Q: A phenylalanine sits on a loop of the target, glutaredoxin 2 from Thermovibrio, and a 94-residue minibinder is modelled against it.

The target sequence is: MRLLFFSSARCSVCEPLKEKVKAAAEEFGVEFKELPLEQFPQEAAQRLIFSAPTVVAEEEGRELRRWSGVFSVESVREFLRRYKS

The starting binder is: MSEEFEKLLKLLRKYFEKVKTDDEEEAFEKLLEILREVLKELGIKDSEEVFETIKSKARRGFKRAGFSNAEDVKDFLAIFFAALLIEELEKQQQ

Predicted complex (target, then binder):
């Protein structure tokens, strides 16, 4: 499983939120990758990313869950805890 | 990104700037019509089939995103359309 963090240059809250989500991924030994929309437009288009920030949890190309708009890092952490046991 | 992606993004943004509306759904539908014309302008083979494929994907993303204003629709669809146009151009040149 990995977490993809889709960000945008216009998103002022993305940088501090990215650091928190990255730390949560590291806590559970989960790969973390930041994908700025402007640099990775095909990755964003492939997953229909129409807002930033958007976090996608996926495994073997399958989306397990998505968080977009306003969400708590604790909700991401709780998902990781349940999935990773 | 590729020079071709940046050129298409710039072109789409130029056309999208002319769309003047506060309504997200109206903006979305007008941007789709611009996409239809751009596909023809680029000489995409089977342009109507390609258009319907991109429209279907865009409509799913539009409903999922829950846009709150028309300017965000323009911003994200410009990136989205440019990415898919590049993929289609590369596919048709294979």
């Amino acid at each position: 499983m990995r977490l993809l963090f889709f960000s945008s240059a216009r998103c002022s809250v993305c940088e501090p939120l990215k650091e928190k989500v990255k730390a949560a991924a590291e806590e559970f030994g989960v790969e973390f990758k930041e994908l700025p929309l402007e640099q990775f437009p095909q990755e964003a288009a492939q997953r229909l990313i129409f807002s930033a920030p958007t976090v996608v949890a996926e495994e073997e190309g399958r989306e397990l869950r998505r968080w977009s708009g306003v969400f708590s890092v604790e909700s991401v952490r709780e998902f990781l805890r349940r999935y990773k046991s | 990104m590729s020079e071709e992606f940046e050129k298409l993004l710039k072109l789409l943004r130029k056309y999208f700037e002319k769309v003047k509306t506060d309504d997200e759904e109206e903006a979305f539908e007008k941007l789709l019509e611009i996409l239809r014309e751009v596909l023809k302008e680029l000489g995409i083979k089977d342009s109507e089939e390609v258009f319907e494929t991109i429209k279907s994907k865009a409509r799913r993303g539009f409903k999922r995103a829950g846009f709150s204003n028309a300017e965000d629709v323009k911003d994200f669809l410009a990136i989205f359309f440019a990415a898919l146009l590049i993929e289609e151009l590369e596919k048709q040149q294979q």

How do the two meet?

A: Every structure and outcome here is computed, and none is measured. That loop residue is the target's Phe50, which meets binder residues Ala65, Phe67, Phe76, Leu77 and Phe80. The target's Pro41, on a helix, meets Met1, Phe5, Ile79 and Ala83. Each mutant is built on and compared with the reference, meaning the best design so far.

Q: Does K57L with F80V favour or disfavour binding?

A: The pair strongly disfavours predicted binding, and the reference stays. Binder Phe80, on helix 4, lies against the target's Ala45, Leu48 and Phe50, while Lys57 on helix 3 only grazes Leu48. The mutant cannot be placed reliably. Valine may be too short to fill the ring's space, though neither substitution is tested alone.

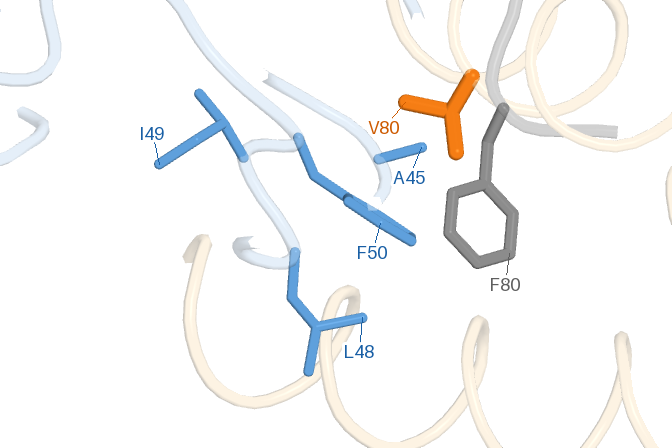
F80V beside target Ala45, Leu48, Ile49 and Phe50, with the old side chain gray, the new one orange and the target's residues blue. Only one of the repeated predictions is pictured each time, with dashes for its possible hydrogen bonds; the text follows the consensus of the predictions, so the two can differ.

Q: Were the binder to carry F5M, how would it fare?

A: Likely worse than the reference. Phe5, on binder helix 1, rests against the target's Pro41, and with methionine no dependable binding geometry emerges. Flat aromatic rings stack well on proline, which a flexible chain may struggle to imitate.

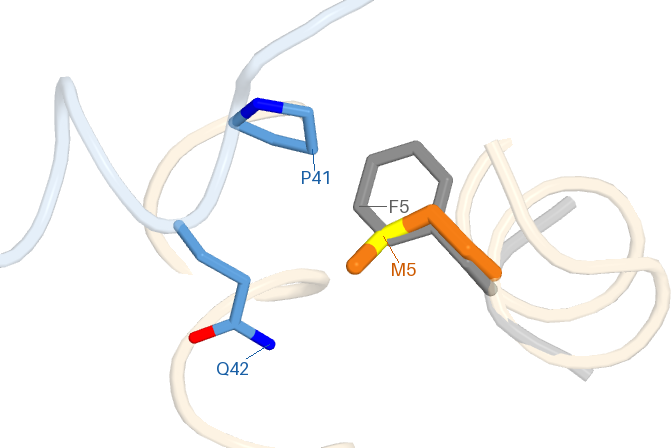
F5M near target Pro41 and Gln42.

Q: Would M1S with R64M leave the binder binding any differently?

A: Yes, more strongly in the prediction, and this becomes the reference. Binder Arg64, on helix 3, forms a salt bridge with the target's Glu63 but also presses against the like-charged Arg66. Met64 has neither charge interaction and just brushes Leu48 and Arg66. Ser1 gives up Met1's contacts with target Gln39 and Pro41, and binder Ile79 also leaves Pro41. Relieved repulsion could explain the gain, but the two substitutions cannot be separated.

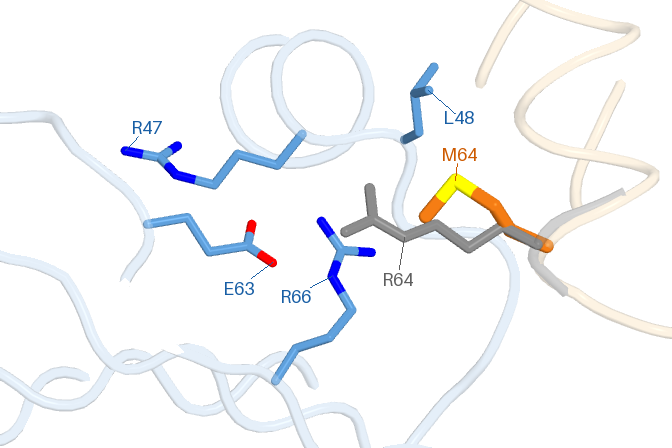
R64M among target Arg47, Leu48, Glu63 and Arg66.

Q: I'm tempted to drop I86V from the panel. Would that mean missing a better binder?

A: Yes, keep it; it is predicted to bind better and takes over as the reference. Isoleucine and valine at this helix 4 position both only skim the target's Gln42, so the contacts do not explain the gain.

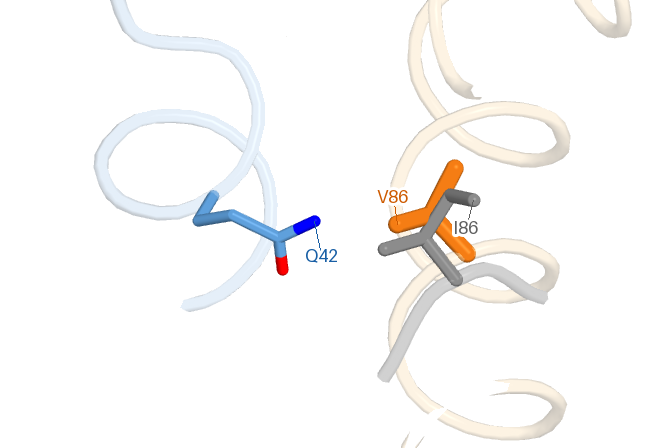
I86V near target Gln42.

Q: Where does the F76S mutant land relative to the reference?

A: Far below it in predicted binding. Phe76, on binder helix 4, spans the target's Leu37, Phe50, Ser51 and Ala52. Serine keeps only Phe50, adding a hydrogen bond to its backbone, and binder Lys57 settles against target Leu48. These additions apparently cannot replace the ring's broad nonpolar surface.

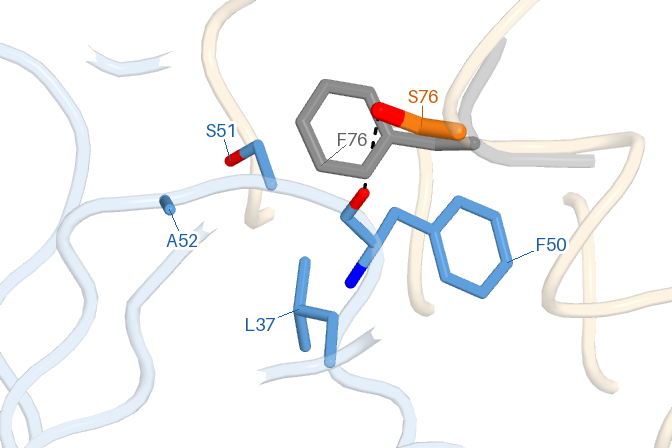
F76S facing target Leu37, Phe50, Ser51 and Ala52.

Q: Is F62S with F80W harmful or helpful?

A: Very harmful, by the prediction, which finds no convincing complex. In the reference, Phe62 on binder helix 3 lightly touches the target's Phe50, and Phe80 fits against Ala45, Leu48 and Phe50. Tryptophan may be too bulky there, or serine may weaken the binder's own core; either could be responsible.

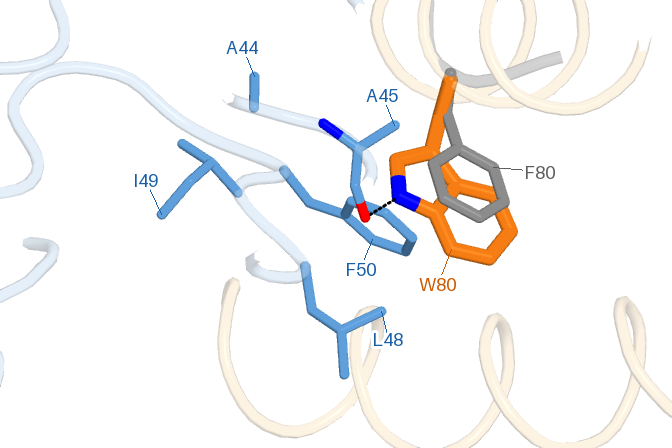
F80W beside target Ala45, Leu48, Ile49 and Phe50.

Q: Does L31A favour or disfavour binding?

A: It is predicted to do neither, and Leu31 stays. This position on binder helix 2 makes no lasting contact with the target as leucine or alanine, which fits the lack of effect.

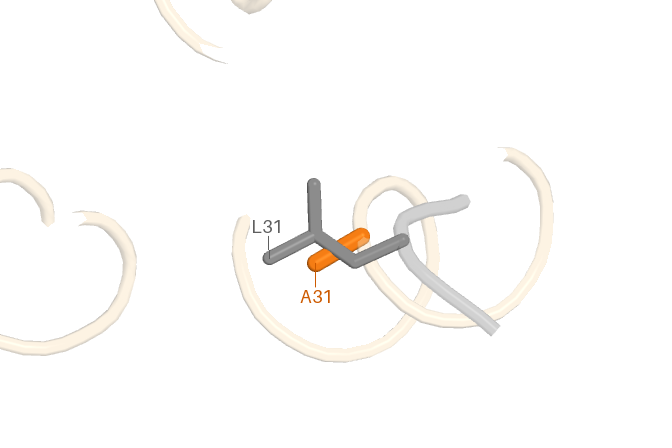
L31A, with no target residue close enough to be drawn.

Q: How would a binder carrying S2M fare?

A: Likely better than the reference, which it replaces. Ser2, at the start of binder helix 1, has no stable hold on the target. Met2 reaches Gln39 and Pro41, the residues Met1 touches in the starting design. The longer side chain seems to restore contact along this edge.

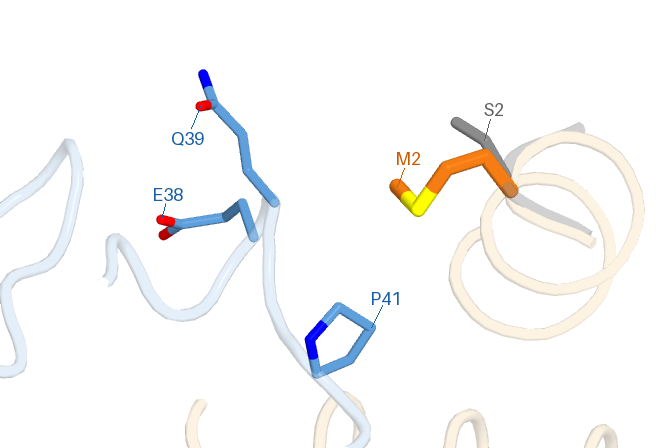
S2M near target Glu38, Gln39 and Pro41.

Q: Would M2Q change how the binder binds?

A: No, predicted binding is essentially the same, so Met2 remains. Glutamine exchanges methionine's contacts with the target's Gln39 and Pro41 for a hydrogen bond to the backbone of Glu38. Reaching the target may matter more here than whether the contact is polar or nonpolar.

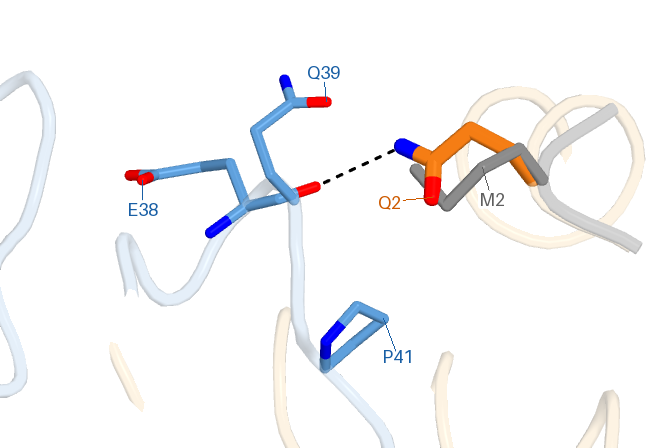
M2Q near target Glu38, Gln39 and Pro41.

Q: If I drop D75N with A83M, do I miss a better binder?

A: No, drop it; predicted binding declines sharply. Both positions are on binder helix 4. Asp75 forms a salt bridge with the target's Arg10, while Ala83 sits against Pro41 and makes a backbone hydrogen bond to Gln42. The mutant has no trustworthy placement. Asparagine removes the charge and methionine may crowd a close fit, but their shares are unknown.

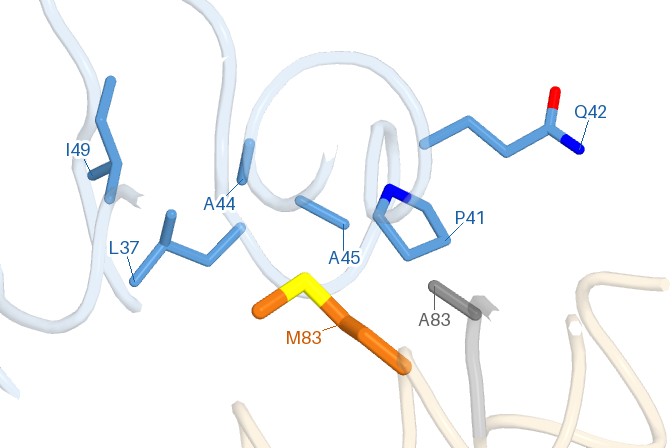
A83M among target Leu37, Pro41, Gln42, Ala45 and Ile49.

Q: Where does L77A with E87I land?

A: Above the reference in the prediction, so both helix 4 substitutions are carried forward. Ala77 still meets the target's Phe50, as leucine does, and Ile87 lies against Gln42, which glutamate hardly reaches. Binder Phe28 and Phe62 now engage Phe50, and Lys57 engages Leu48, while Ala65 loses Phe50 and Ala83 loses its hydrogen bond to Gln42. The smaller alanine may let the rings close around Phe50, though the gain belongs to the pair.

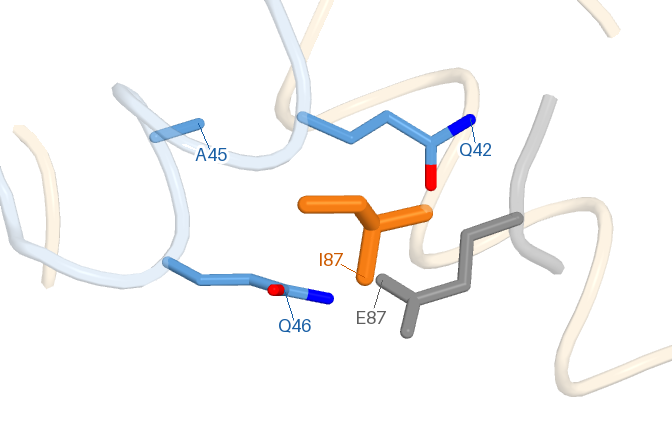
E87I near target Gln42, Ala45 and Gln46.

Q: On this reference, is F76S harmful or helpful?

A: Harmful, the prediction suggests. Binder Phe76 now covers the target's Ser8 and Arg10 as well as Leu37, Phe50, Ser51 and Ala52. Serine retains only Phe50, and binder Phe81 loses its own contact with that ring. The repacked interface still seems to need a large side chain here.

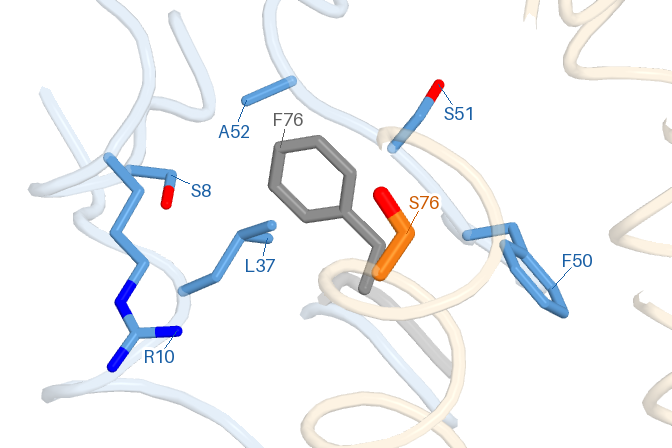
F76S facing target Ser8, Arg10, Leu37, Phe50, Ser51 and Ala52.

Q: Does S47A with G61A favour or disfavour binding?

A: Neither, as modelled, and the reference is unchanged. Both sit on binder helix 3. Position 47 stays clear of the target, while Ala61 fits against Leu48 and Phe50, which glycine scarcely contacts. There seems to be room for a methyl group, but the added contact brings the pair no evident benefit.

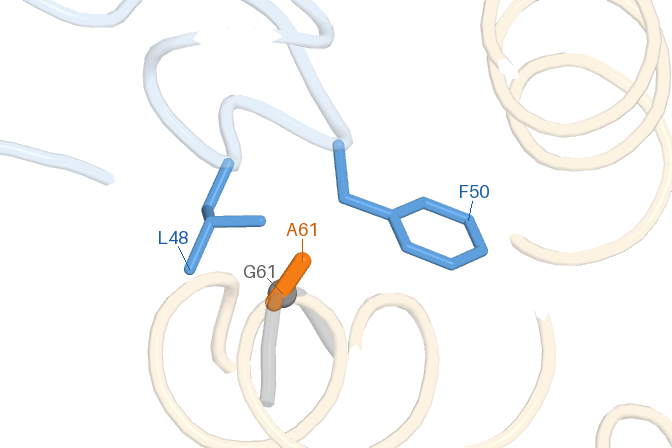
G61A beside target Leu48 and Phe50.

Q: Were the binder to carry A83R, how would it fare?

A: Likely far worse than the reference. Binder Ala83 sits snugly against the target's Pro41, and the arginine mutant finds no credible way to dock. A long, charged side chain probably cannot fit where the two helices approach so closely. Crowding would also account for the mutant containing A83M.

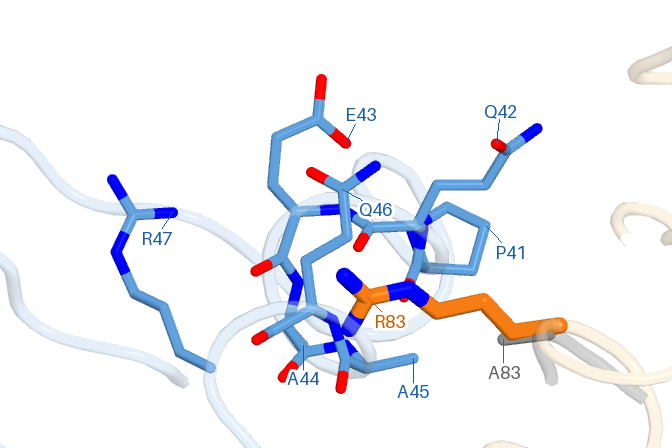
A83R, laid onto the earlier design's pose, beside target Pro41, Gln42, Ala45 and Gln46.

Q: Would M64L make any difference to binding?

A: Essentially none is predicted, and Met64 stays. In the current reference, this binder methionine lies against the target's Leu48 and Arg66. Leucine makes only glancing contact with those and Ser68. Both side chains are uncharged, which may count for more beside Arg66 than an exact fit.

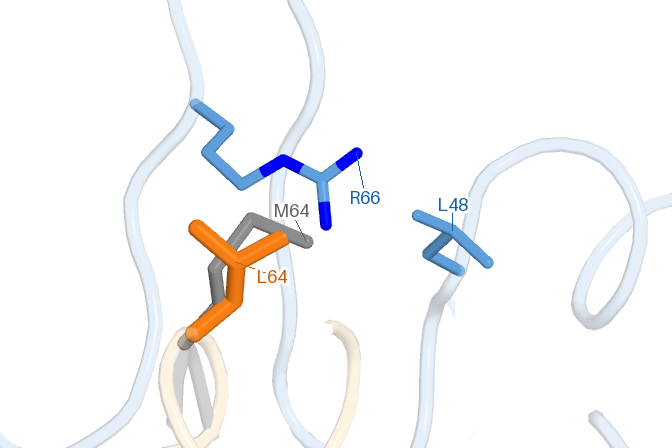
M64L near target Leu48 and Arg66.

Q: Would leaving out F5Y mean missing a better binder?

A: No, leave it out; binding is expected to decline. Binder Phe5 touches the target's Glu38 and Pro41, whereas tyrosine keeps only Pro41. Binder Phe76 also loses Arg10, and Ile79 loses Leu37 and Glu38. The added hydroxyl may shift how the binder sits, so an aromatic ring alone seems insufficient.

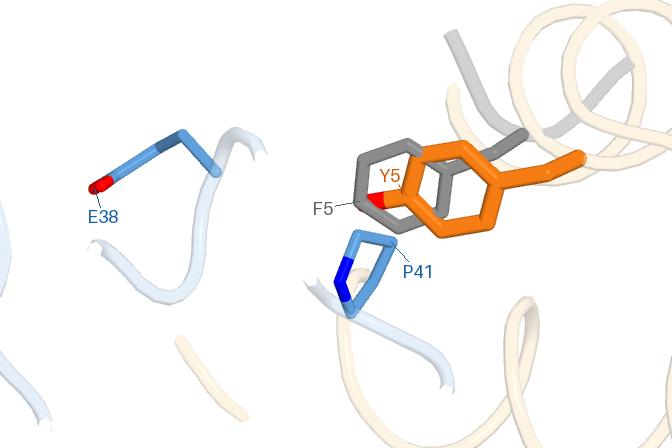
F5Y beside target Glu38 and Pro41.

Q: Where does A70V with F76S land?

A: Far below the reference, as computed. Position 70, on binder helix 4, makes no sustained target contact with either side chain. Ser76 again keeps only Phe50 from the ring's wide footprint on the target, and binder Phe81 loses Phe50. F76S alone is already unfavourable, but the contacts do not explain why this drop is larger.

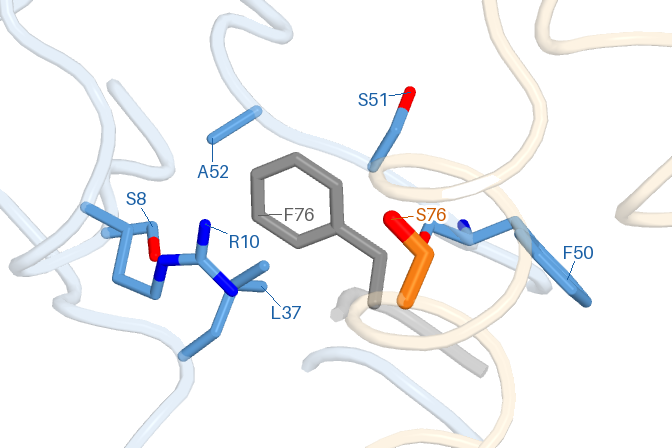
F76S opposite target Ser8, Arg10, Leu37, Phe50, Ser51 and Ala52.

Q: Is D46E with F76S harmful or helpful?

A: Harmful, according to the prediction. Residue 46 lies in a binder loop and does not engage the target as aspartate or glutamate. Ser76 is once more left with only target Phe50, and binder Phe81 loses that contact. The result resembles F76S alone, suggesting that the missing ring is the cause.

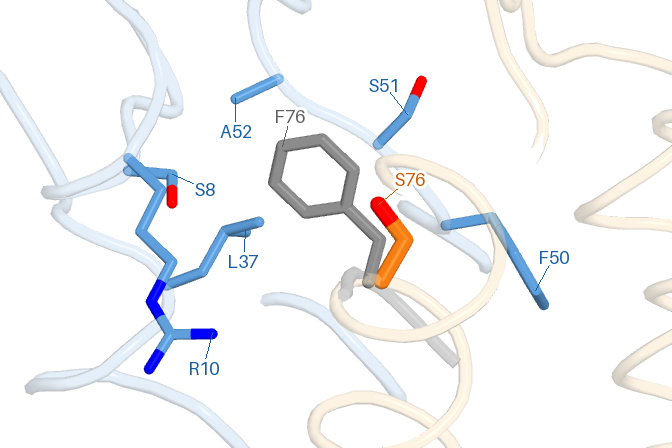
F76S with target Ser8, Arg10, Leu37, Phe50, Ser51 and Ala52.

Q: Does F5N with F28Y favour or disfavour binding?

A: It disfavours predicted binding, and the reference holds. Binder Asn5 makes a hydrogen bond to the target's Gln42 but gives up the ring's contacts with Glu38 and Pro41. Tyr28, on helix 2, meets target Phe50 as phenylalanine does, while binder Phe76 loses Arg10. The other position 5 mutants make F5N the likelier cause, although Tyr28 may contribute.

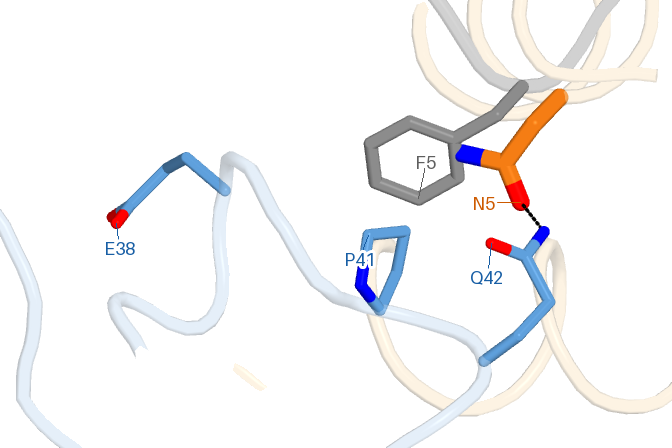
F5N near target Glu38, Pro41 and Gln42.

Q: Which design comes out best overall?

A: The one carrying M1S, S2M, R64M, L77A, I86V and E87I. It is predicted to bind far better than the starting design, with a confidently modelled interface.

Its sequence is: SMEEFEKLLKLLRKYFEKVKTDDEEEAFEKLLEILREVLKELGIKDSEEVFETIKSKARRGFKMAGFSNAEDVKDFAAIFFAALLVIELEKQQQ

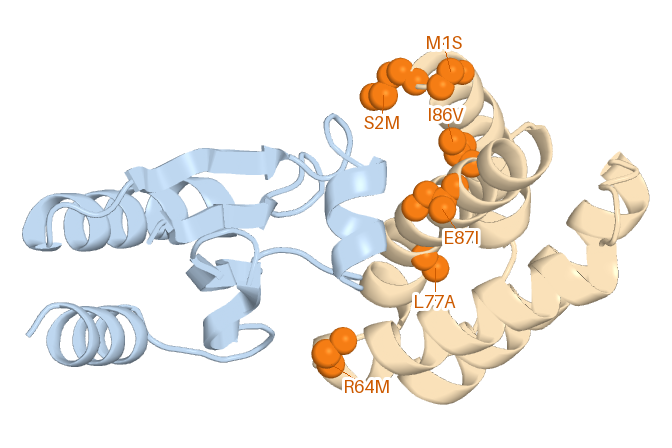
The whole final complex, with the target pale blue, the binder pale orange and the side chains that differ from the start as orange spheres.

Q: What does this target want from a binder?

A: The predictions favour a nonpolar cradle for the target's Phe50, formed by binder Phe28, Phe62, Phe67, Phe76, Ala77, Phe80 and Phe81. Phe76 has the clearest support, since every mutant with serine there falls back. Phe80, which also covers target Ala45, Leu48 and Ile49, looks worth keeping, though it is only ever changed alongside another residue.

At the target's Pro41, they favour phenylalanine at binder position 5, a small residue at 83, and a side chain at 2 long enough to reach the target, such as methionine or glutamine. Valine is preferred to isoleucine at 86, for no visible reason. On evidence from paired substitutions, they also favour Asp75 opposite the target's Arg10, an uncharged residue at 64 beside Arg66, and Ile87 against Gln42 together with Ala77.

They argue against bulk at binder position 83, against even a close relative such as tyrosine at 5, and against trading a well-seated ring for a small polar side chain, even one that gains a hydrogen bond.